# Interface mutations in a minibinder against a bacterial DUF4367 domain-containing protein

The binder covers a surface of the bacterial DUF4367 domain-containing protein where strands, loops and helices meet. Lysine and arginine side chains share this site with acidic residues, an exposed proline and a hydrophobic patch of tryptophan and leucine.

Target sequence: MKSVRLFFWGLGVGLLGIGIGTISAQAEPAPLFAPILPEIREKLPQGLQMRLPATLPERPETLYPFVKANDRGLQVYLAIDAECDRPSCSVGGASVFTQTGFASWQRKLENAEAIALPNGIQGYYLKLGEGEDADHYVIWQQDGAGYVIGTDSRNTERQELVQIAASMVSEPPIR

Starting binder sequence: NKEEFIEIIRDVLEDNGVSEEEVEEVVEKLVKEYVDDDGKVSASVFQIFSDMDADELISLVKQ

All structures and binding outcomes here are computational estimates, and none has been measured. Each trial mutates the incumbent, the best design so far, and is compared with it. Residues numbered up to 63 belong to the binder, and all higher numbers belong to the target.

At the start, binder helix 2 meets target Lys68 and Arg86 through Ser88. Helix 3 lies over Trp105, Leu128 and Asp135, while helix 4 reaches Asn70, Arg72 and Arg107.

## Trial 1: Ala43Ser/Gln63Met

Binder Ala43, in helix 3, only grazes target Gly129 and Glu130, and the terminal Gln63 just reaches Ala69. The pair is predicted to be beneficial, and this variant becomes the incumbent.

Ser43 rests against Gly129 and hydrogen-bonds to the Glu130 backbone, while Met63 lies along Ala69, Asn70 and Gln75. Elsewhere, Ser42 meets Asp133 and Asp51 hydrogen-bonds to Ser104. Either the added hydroxyl or the flexible nonpolar methionine could account for the gain.

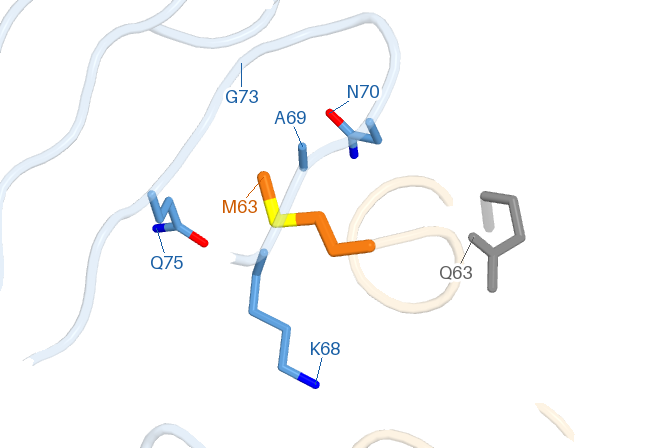
Gln63Met near target Ala69, Asn70 and Gln75, with the old binder overlaid on the new pose (old side chain gray, new side chain orange, target residues blue). Throughout, dashed lines are the polar contacts of just the one model drawn; the text counts only contacts that most of the models share.

## Trial 2: Ser44Gln/Ile48Val

Binder Ser44 contacts target Leu128 and hydrogen-bonds to Asp135. Ile48 covers Trp105 and Leu128, and its backbone bonds to Lys108. The variant is a far poorer predicted binder.

It cannot be placed reliably on the target. Glutamine may crowd a tight site, or the shorter valine may cover the hydrophobic patch less well.

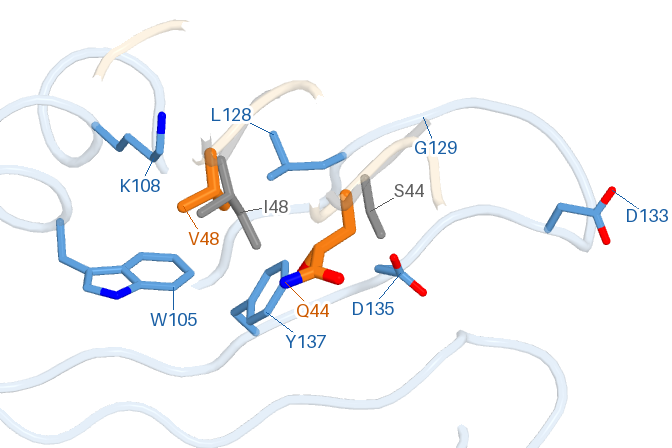
Ser44Gln/Ile48Val with target Trp105, Leu128 and Asp135.

## Trial 3: Lys32Tyr/Asp51Gly/Lys62Ser

The backbone of binder Lys32 hydrogen-bonds to target Arg86. Asp51, in helix 3, forms a salt bridge with Lys108 and hydrogen bonds with Ser104 and Arg107, while Lys62 skims Ala69 and Asn70. The calculation favors the variant, which replaces the incumbent.

Tyr32 keeps the backbone bond, lies against Arg86 and hydrogen-bonds to Asp85. Gly51 retains only the backbone bond to Arg107, and Ser62 stays peripheral. Tyrosine's ring and hydroxyl may outweigh both the lost salt bridge and a new like-charge approach of Lys29 to Lys68, although its contribution is not isolated.

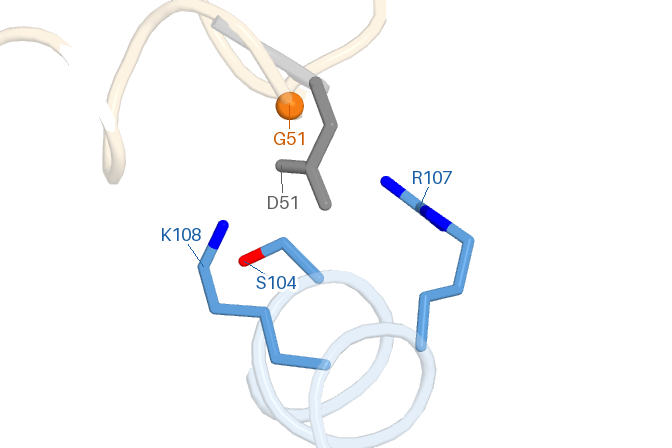
Asp51Gly beside target Ser104, Arg107 and Lys108.

## Trial 4: Glu33Asp/Ser44Ala

Binder Glu33, in helix 2, forms a salt bridge with target Lys68, contacts Pro87 and bonds through its backbone to Ser88. Ser44 sits against Leu128 and Asp135. The mutations are predicted to be neutral, so the incumbent stays.

Asp33 preserves the charge pair and backbone bonds. Ala44 keeps both neighbors without the Asp135 hydrogen bond, suggesting that the hydroxyl is dispensable.

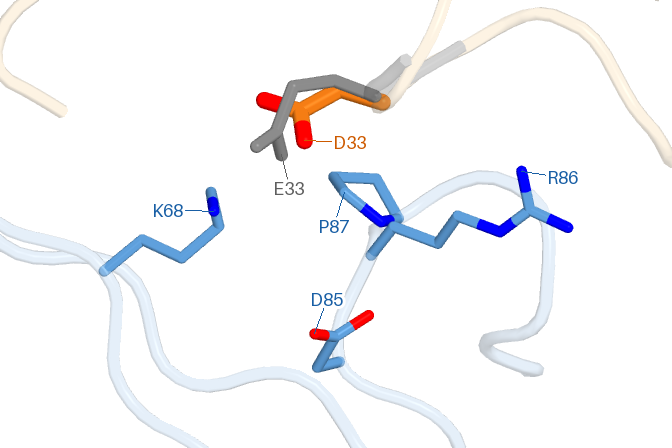
Glu33Asp with target Lys68 and Pro87.

## Trial 5: Glu33Asp/Gln47Glu

Binder Glu33 pairs with target Lys68. Gln47, in helix 3, lies on Leu128, hydrogen-bonds to the Gly129 backbone and bonds through its own backbone to Lys108. Predicted binding is essentially unchanged, and neither mutation is kept.

These interactions all persist, probably because Asp33 conserves charge and Glu47 conserves shape.

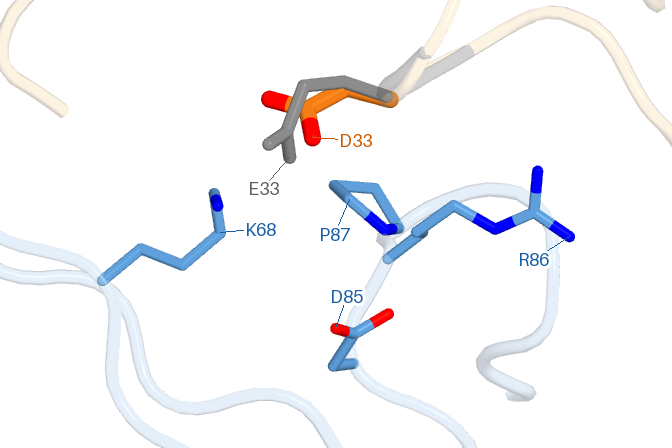
Glu33Asp near target Lys68, Arg86 and Pro87.

## Trial 6: Ser44Asn/Gly51Trp/Asp55Trp

Binder Ser44 hydrogen-bonds to target Asp135, as the Gly51 backbone does to Arg107. Asp55, in helix 4, forms a salt bridge with Arg72. The combination is predicted to be highly damaging.

Asn44 adds a hydrogen bond to Tyr137, and Trp51 spreads over Ser104, Trp105, Lys108, Leu126 and Leu128. Trp55 leans on Arg72 but cannot balance its charge. The added contacts do not explain the loss, which may reflect crowding or the missing salt bridge.

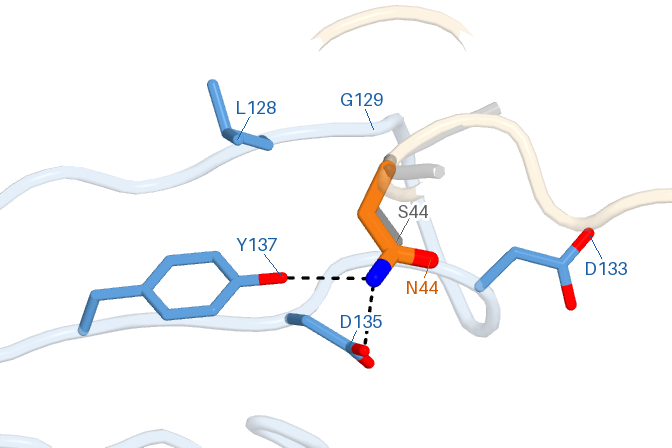
Ser44Asn among target Leu128, Asp135 and Tyr137.

## Trial 7: Glu7Ala/Glu33Asp/Gln47Glu

Binder Glu7, in helix 1, has no lasting target contact, whereas Glu33 engages Lys68 and Gln47 meets Leu128 and Gly129. The set is predicted to be tolerated, without displacing the incumbent.

Ala7 stays off the interface and the other contacts match trial 5, so the charge at position 7 appears unimportant.

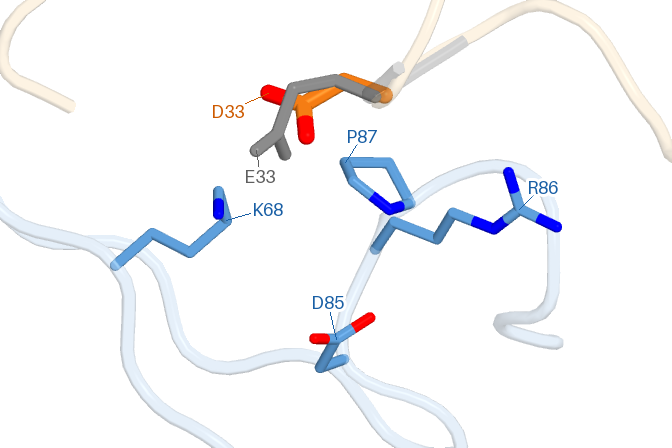
Glu33Asp alongside target Lys68, Asp85 and Pro87.

## Trial 8: Gln47Glu/Asp53Thr

Binder Gln47 contacts target Lys108, Leu128 and Gly129, while the loop residue Asp53 only brushes Arg107. The calculation shows no clear preference, and the incumbent stands.

Glu47 reproduces the glutamine's contacts. Thr53 remains at the margin of Arg107, which may be why removing the charge costs little.

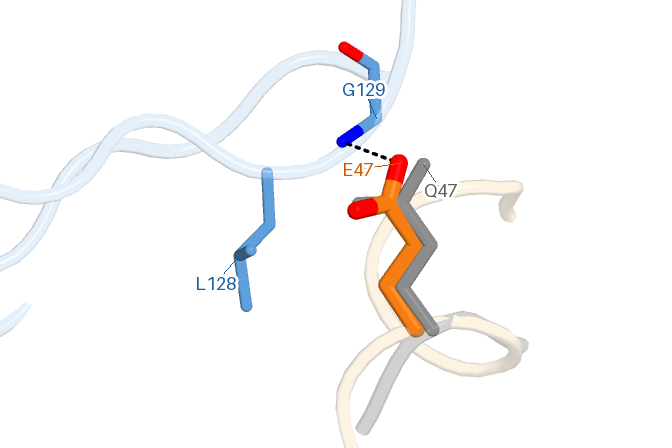
Gln47Glu with target Leu128 and Gly129.

## Trial 9: Tyr34Phe/Met63Tyr

Binder Tyr34 rests on target Pro87, and Met63 stretches across Lys68, Ala69, Asn70 and Gln75. The variant is expected to be a weaker binder.

Phe34 still meets Pro87, but Tyr63 makes only glancing contact with Ala69 and Asn70. The salt bridge between Asp55 and Arg72 also disappears. Poorer packing at the terminus is a plausible cause, though a role for the Tyr34 hydroxyl is not excluded.

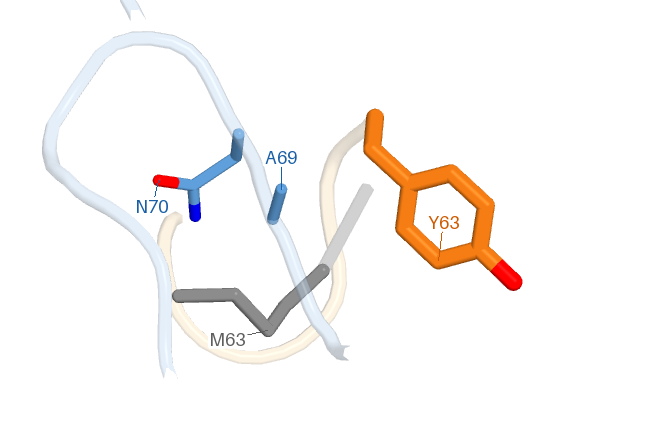
Met63Tyr near target Ala69 and Asn70, with the old binder overlaid on the new pose.

## Trial 10: Glu33Asp/Met63Phe

Binder Glu33 and Met63 both touch target Lys68, and Met63 also covers Ala69, Asn70 and Gln75. The pair is predicted to be neutral and is not carried forward.

Phe63 covers the same strand surface plus Gly73, while Asp33 keeps its Ser88 bonds but here lacks the salt bridge. Comparison with trial 9 suggests that a ring fits at position 63, whereas tyrosine's hydroxyl may not.

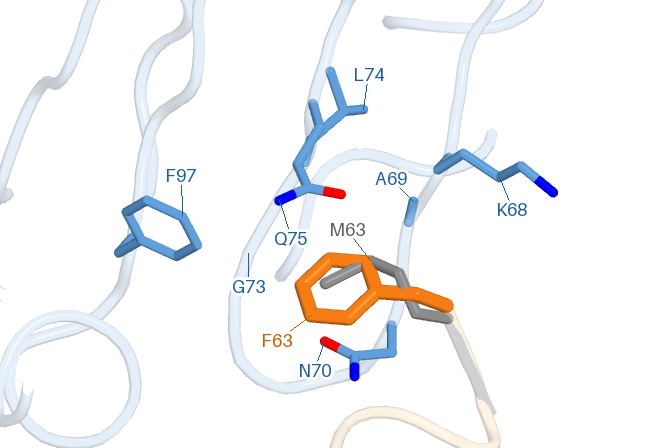
Met63Phe with target Lys68, Ala69, Asn70, Gly73 and Gln75.

## Trial 11: Ser44Ala/Gln47Glu

Binder Ser44 and Gln47 both contact target Leu128, and they hydrogen-bond to Asp135 and Gly129, respectively. The variant is expected to bind about as well as the incumbent, which is retained.

Only the Asp135 hydrogen bond is lost, again suggesting that fit matters more than polarity at position 44.

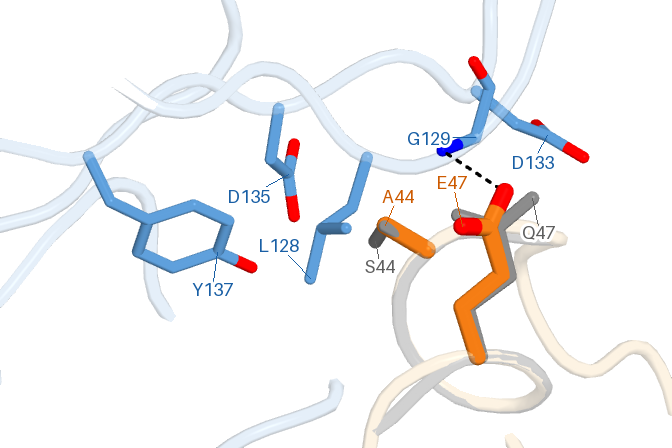
Ser44Ala/Gln47Glu beside target Leu128, Gly129 and Asp135.

## Trial 12: Ser43Asn/Glu56Arg

Binder Ser43 engages the target loop at Gly129, Glu130 and Asp133. Glu56, in helix 4, forms a salt bridge with Arg107. The calculation strongly disfavors the pair.

No dependable binding arrangement emerges. Arg56 would probably repel Arg107, and asparagine may be too large to sit against the loop.

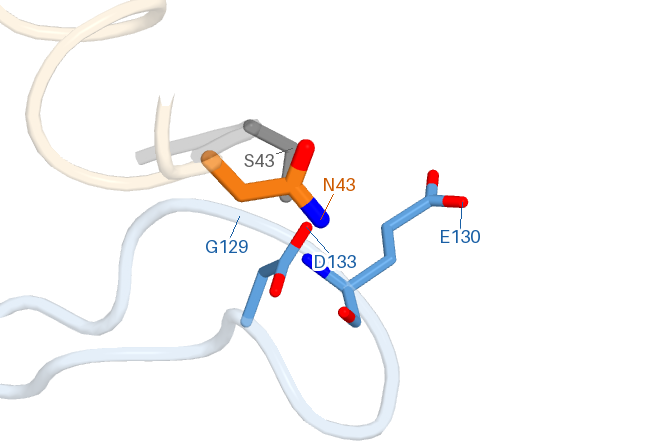
Ser43Asn near target Gly129, Glu130 and Asp133, with the variant overlaid on the earlier design's pose.

## Trial 13: Glu25Ala/Ser44Ala/Val45His

Binder Glu25 and Val45 make no consistent target contact, while Ser44 meets Leu128 and Asp135. The mutations are predicted to be tolerated but are not adopted.

Ala25 stays clear of the target, Ala44 keeps its packing, and His45 just reaches Pro87 and Asp135. Gln47 loses its Leu128 contact at little apparent cost.

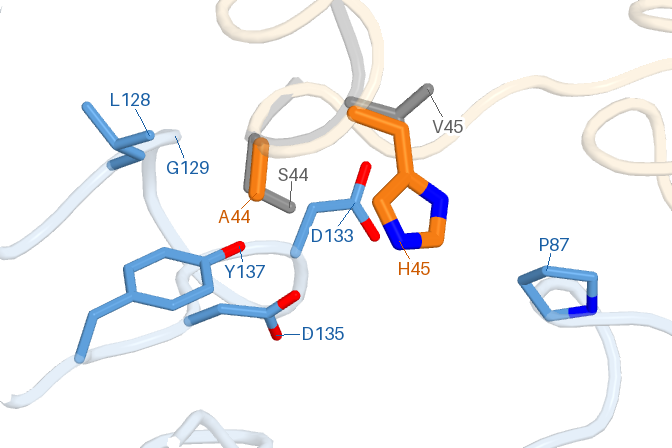
Ser44Ala/Val45His with target Pro87, Leu128 and Asp135.

## Trial 14: Tyr32Asp/Asp36Ile/Glu56His

Binder Tyr32 engages target Asp85 and Arg86, Asp36 grazes Ser88, and Glu56 pairs with Arg107. The variant is expected to be a much weaker binder.

Its placement is too uncertain to assign contacts. Likely liabilities are an acid replacing the ring beside Asp85 and a mostly uncharged histidine opposite Arg107.

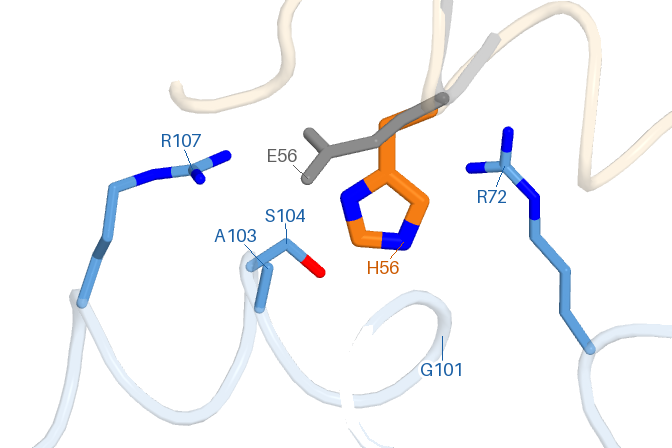
Glu56His near target Arg72, Ser104 and Arg107, with the variant overlaid on the earlier design's pose.

## Trial 15: Asp37Trp/Ser44Leu/Met52Asn

In the binder's loops, Asp37 forms a salt bridge with target Arg86, and Met52 lightly contacts Ser104 and Arg107. Ser44 sits against Leu128 and Asp135. The set is predicted to be severely deleterious.

The modelled complex is poorly defined. Leucine may overfill position 44, as inferred for glutamine, but losing the acid opposite Arg86 could also be responsible.

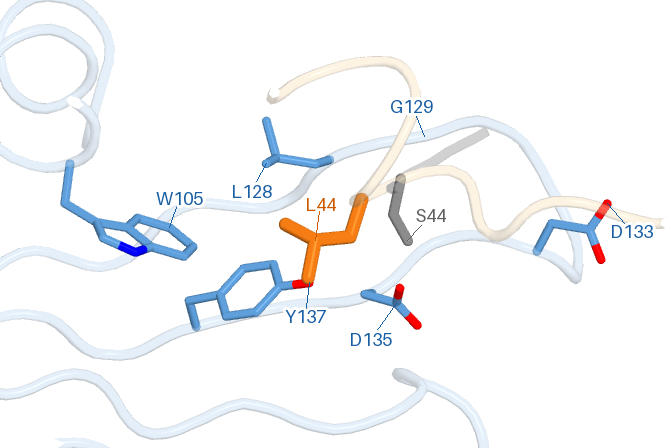
Ser44Leu among target Trp105, Leu128, Asp135 and Tyr137.

## Trial 16: Glu33Asp/Val45His

Binder Glu33 contacts target Lys68, Pro87 and Ser88, while Val45 has no regular partner on the target. The predicted effect is neutral, leaving the incumbent in place.

Asp33 holds the same partners and His45 remains peripheral. Tyr32 trades its backbone bond to Arg86 for closer contact with Asp85, and Gln47 leaves Leu128, shifts that the interface seems to absorb.

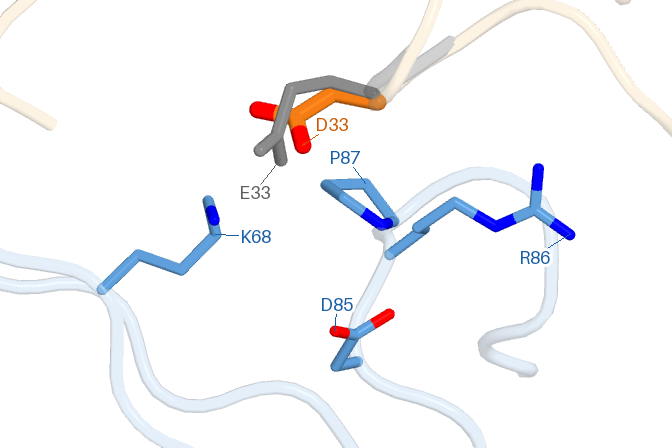
Glu33Asp with target Lys68, Asp85, Arg86 and Pro87.

## Trial 17: Val23Ile/Glu33Asp

Binder Val23 lies off the interface in helix 2, and Glu33 pairs with target Lys68. The variant is a comparable predicted binder and is not kept.

Ile23 gains no stable contact and Asp33 retains the salt bridge, as expected of conservative mutations.

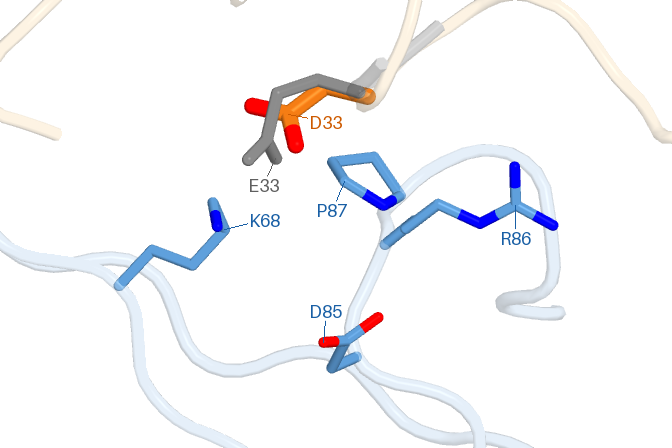
Glu33Asp beside target Lys68 and Pro87.

## Trial 18: Asp36Glu/Glu56Ser/Ser62Pro

Binder Asp36 skims target Ser88, Glu56 forms a salt bridge with Arg107, and Ser62 brushes Ala69 and Asn70. The combination is predicted to be strongly deleterious.

Glu36 stays marginal, and Ser56 offers Arg107 only a hydrogen bond. Asp53 now pairs with that arginine, while Gly51 loses its bond to it. Pro62 contacts Lys68 in place of Met63. The missing charge at position 56 or distortion of helix 4 by proline could underlie the result.

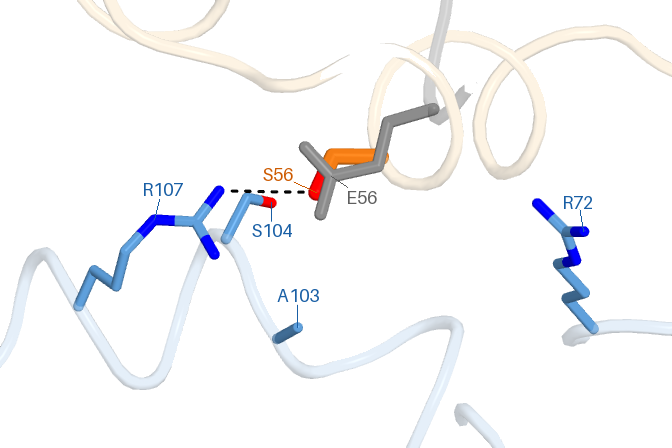
Glu56Ser with target Arg72, Ser104 and Arg107.

## The best design and what the target favors

The best predicted binder is the trial 3 design, which carries Lys32Tyr/Ala43Ser/Asp51Gly/Lys62Ser/Gln63Met relative to the start. Its interface is modelled with confidence.

Final binder sequence: NKEEFIEIIRDVLEDNGVSEEEVEEVVEKLVYEYVDDDGKVSSSVFQIFSGMDADELISLVSM

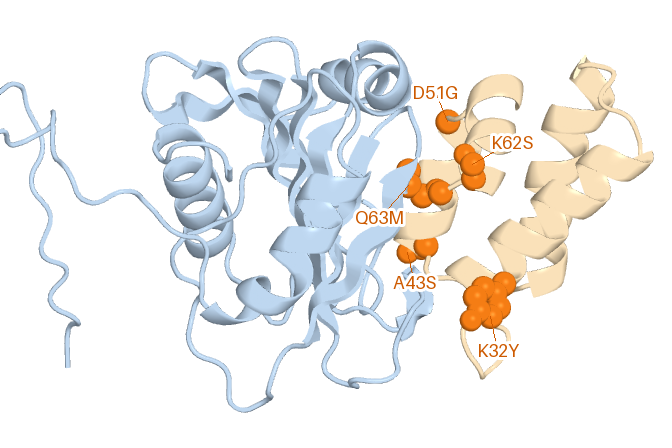
The final complex, with the target pale blue, the binder pale orange and side chains that differ from the start as orange spheres.

Because every trial combines mutations, preferences at single positions are inferences. Around target Lys68 and Asp85 through Ser88, the predictions favor a binder with tyrosine at 32, either acid at 33, a retained Tyr34 over Pro87 and Asp37 opposite Arg86.

Along binder helix 3, they favor serine at 43 against the target loop, serine or alanine at 44, glutamine or glutamate at 47, and isoleucine at 48 over Trp105 and Leu128. Glycine suffices at 51. Further along, they favor acids at 55 and 56 to meet target Arg72 and Arg107, and methionine or phenylalanine at 63 against the strands.

The changes to avoid are those found in disfavored variants, chiefly larger side chains at 44, loss of the acids that pair with target arginines, proline in helix 4 and tyrosine at 63. Added bulk can create contacts and still yield a poorer predicted binder.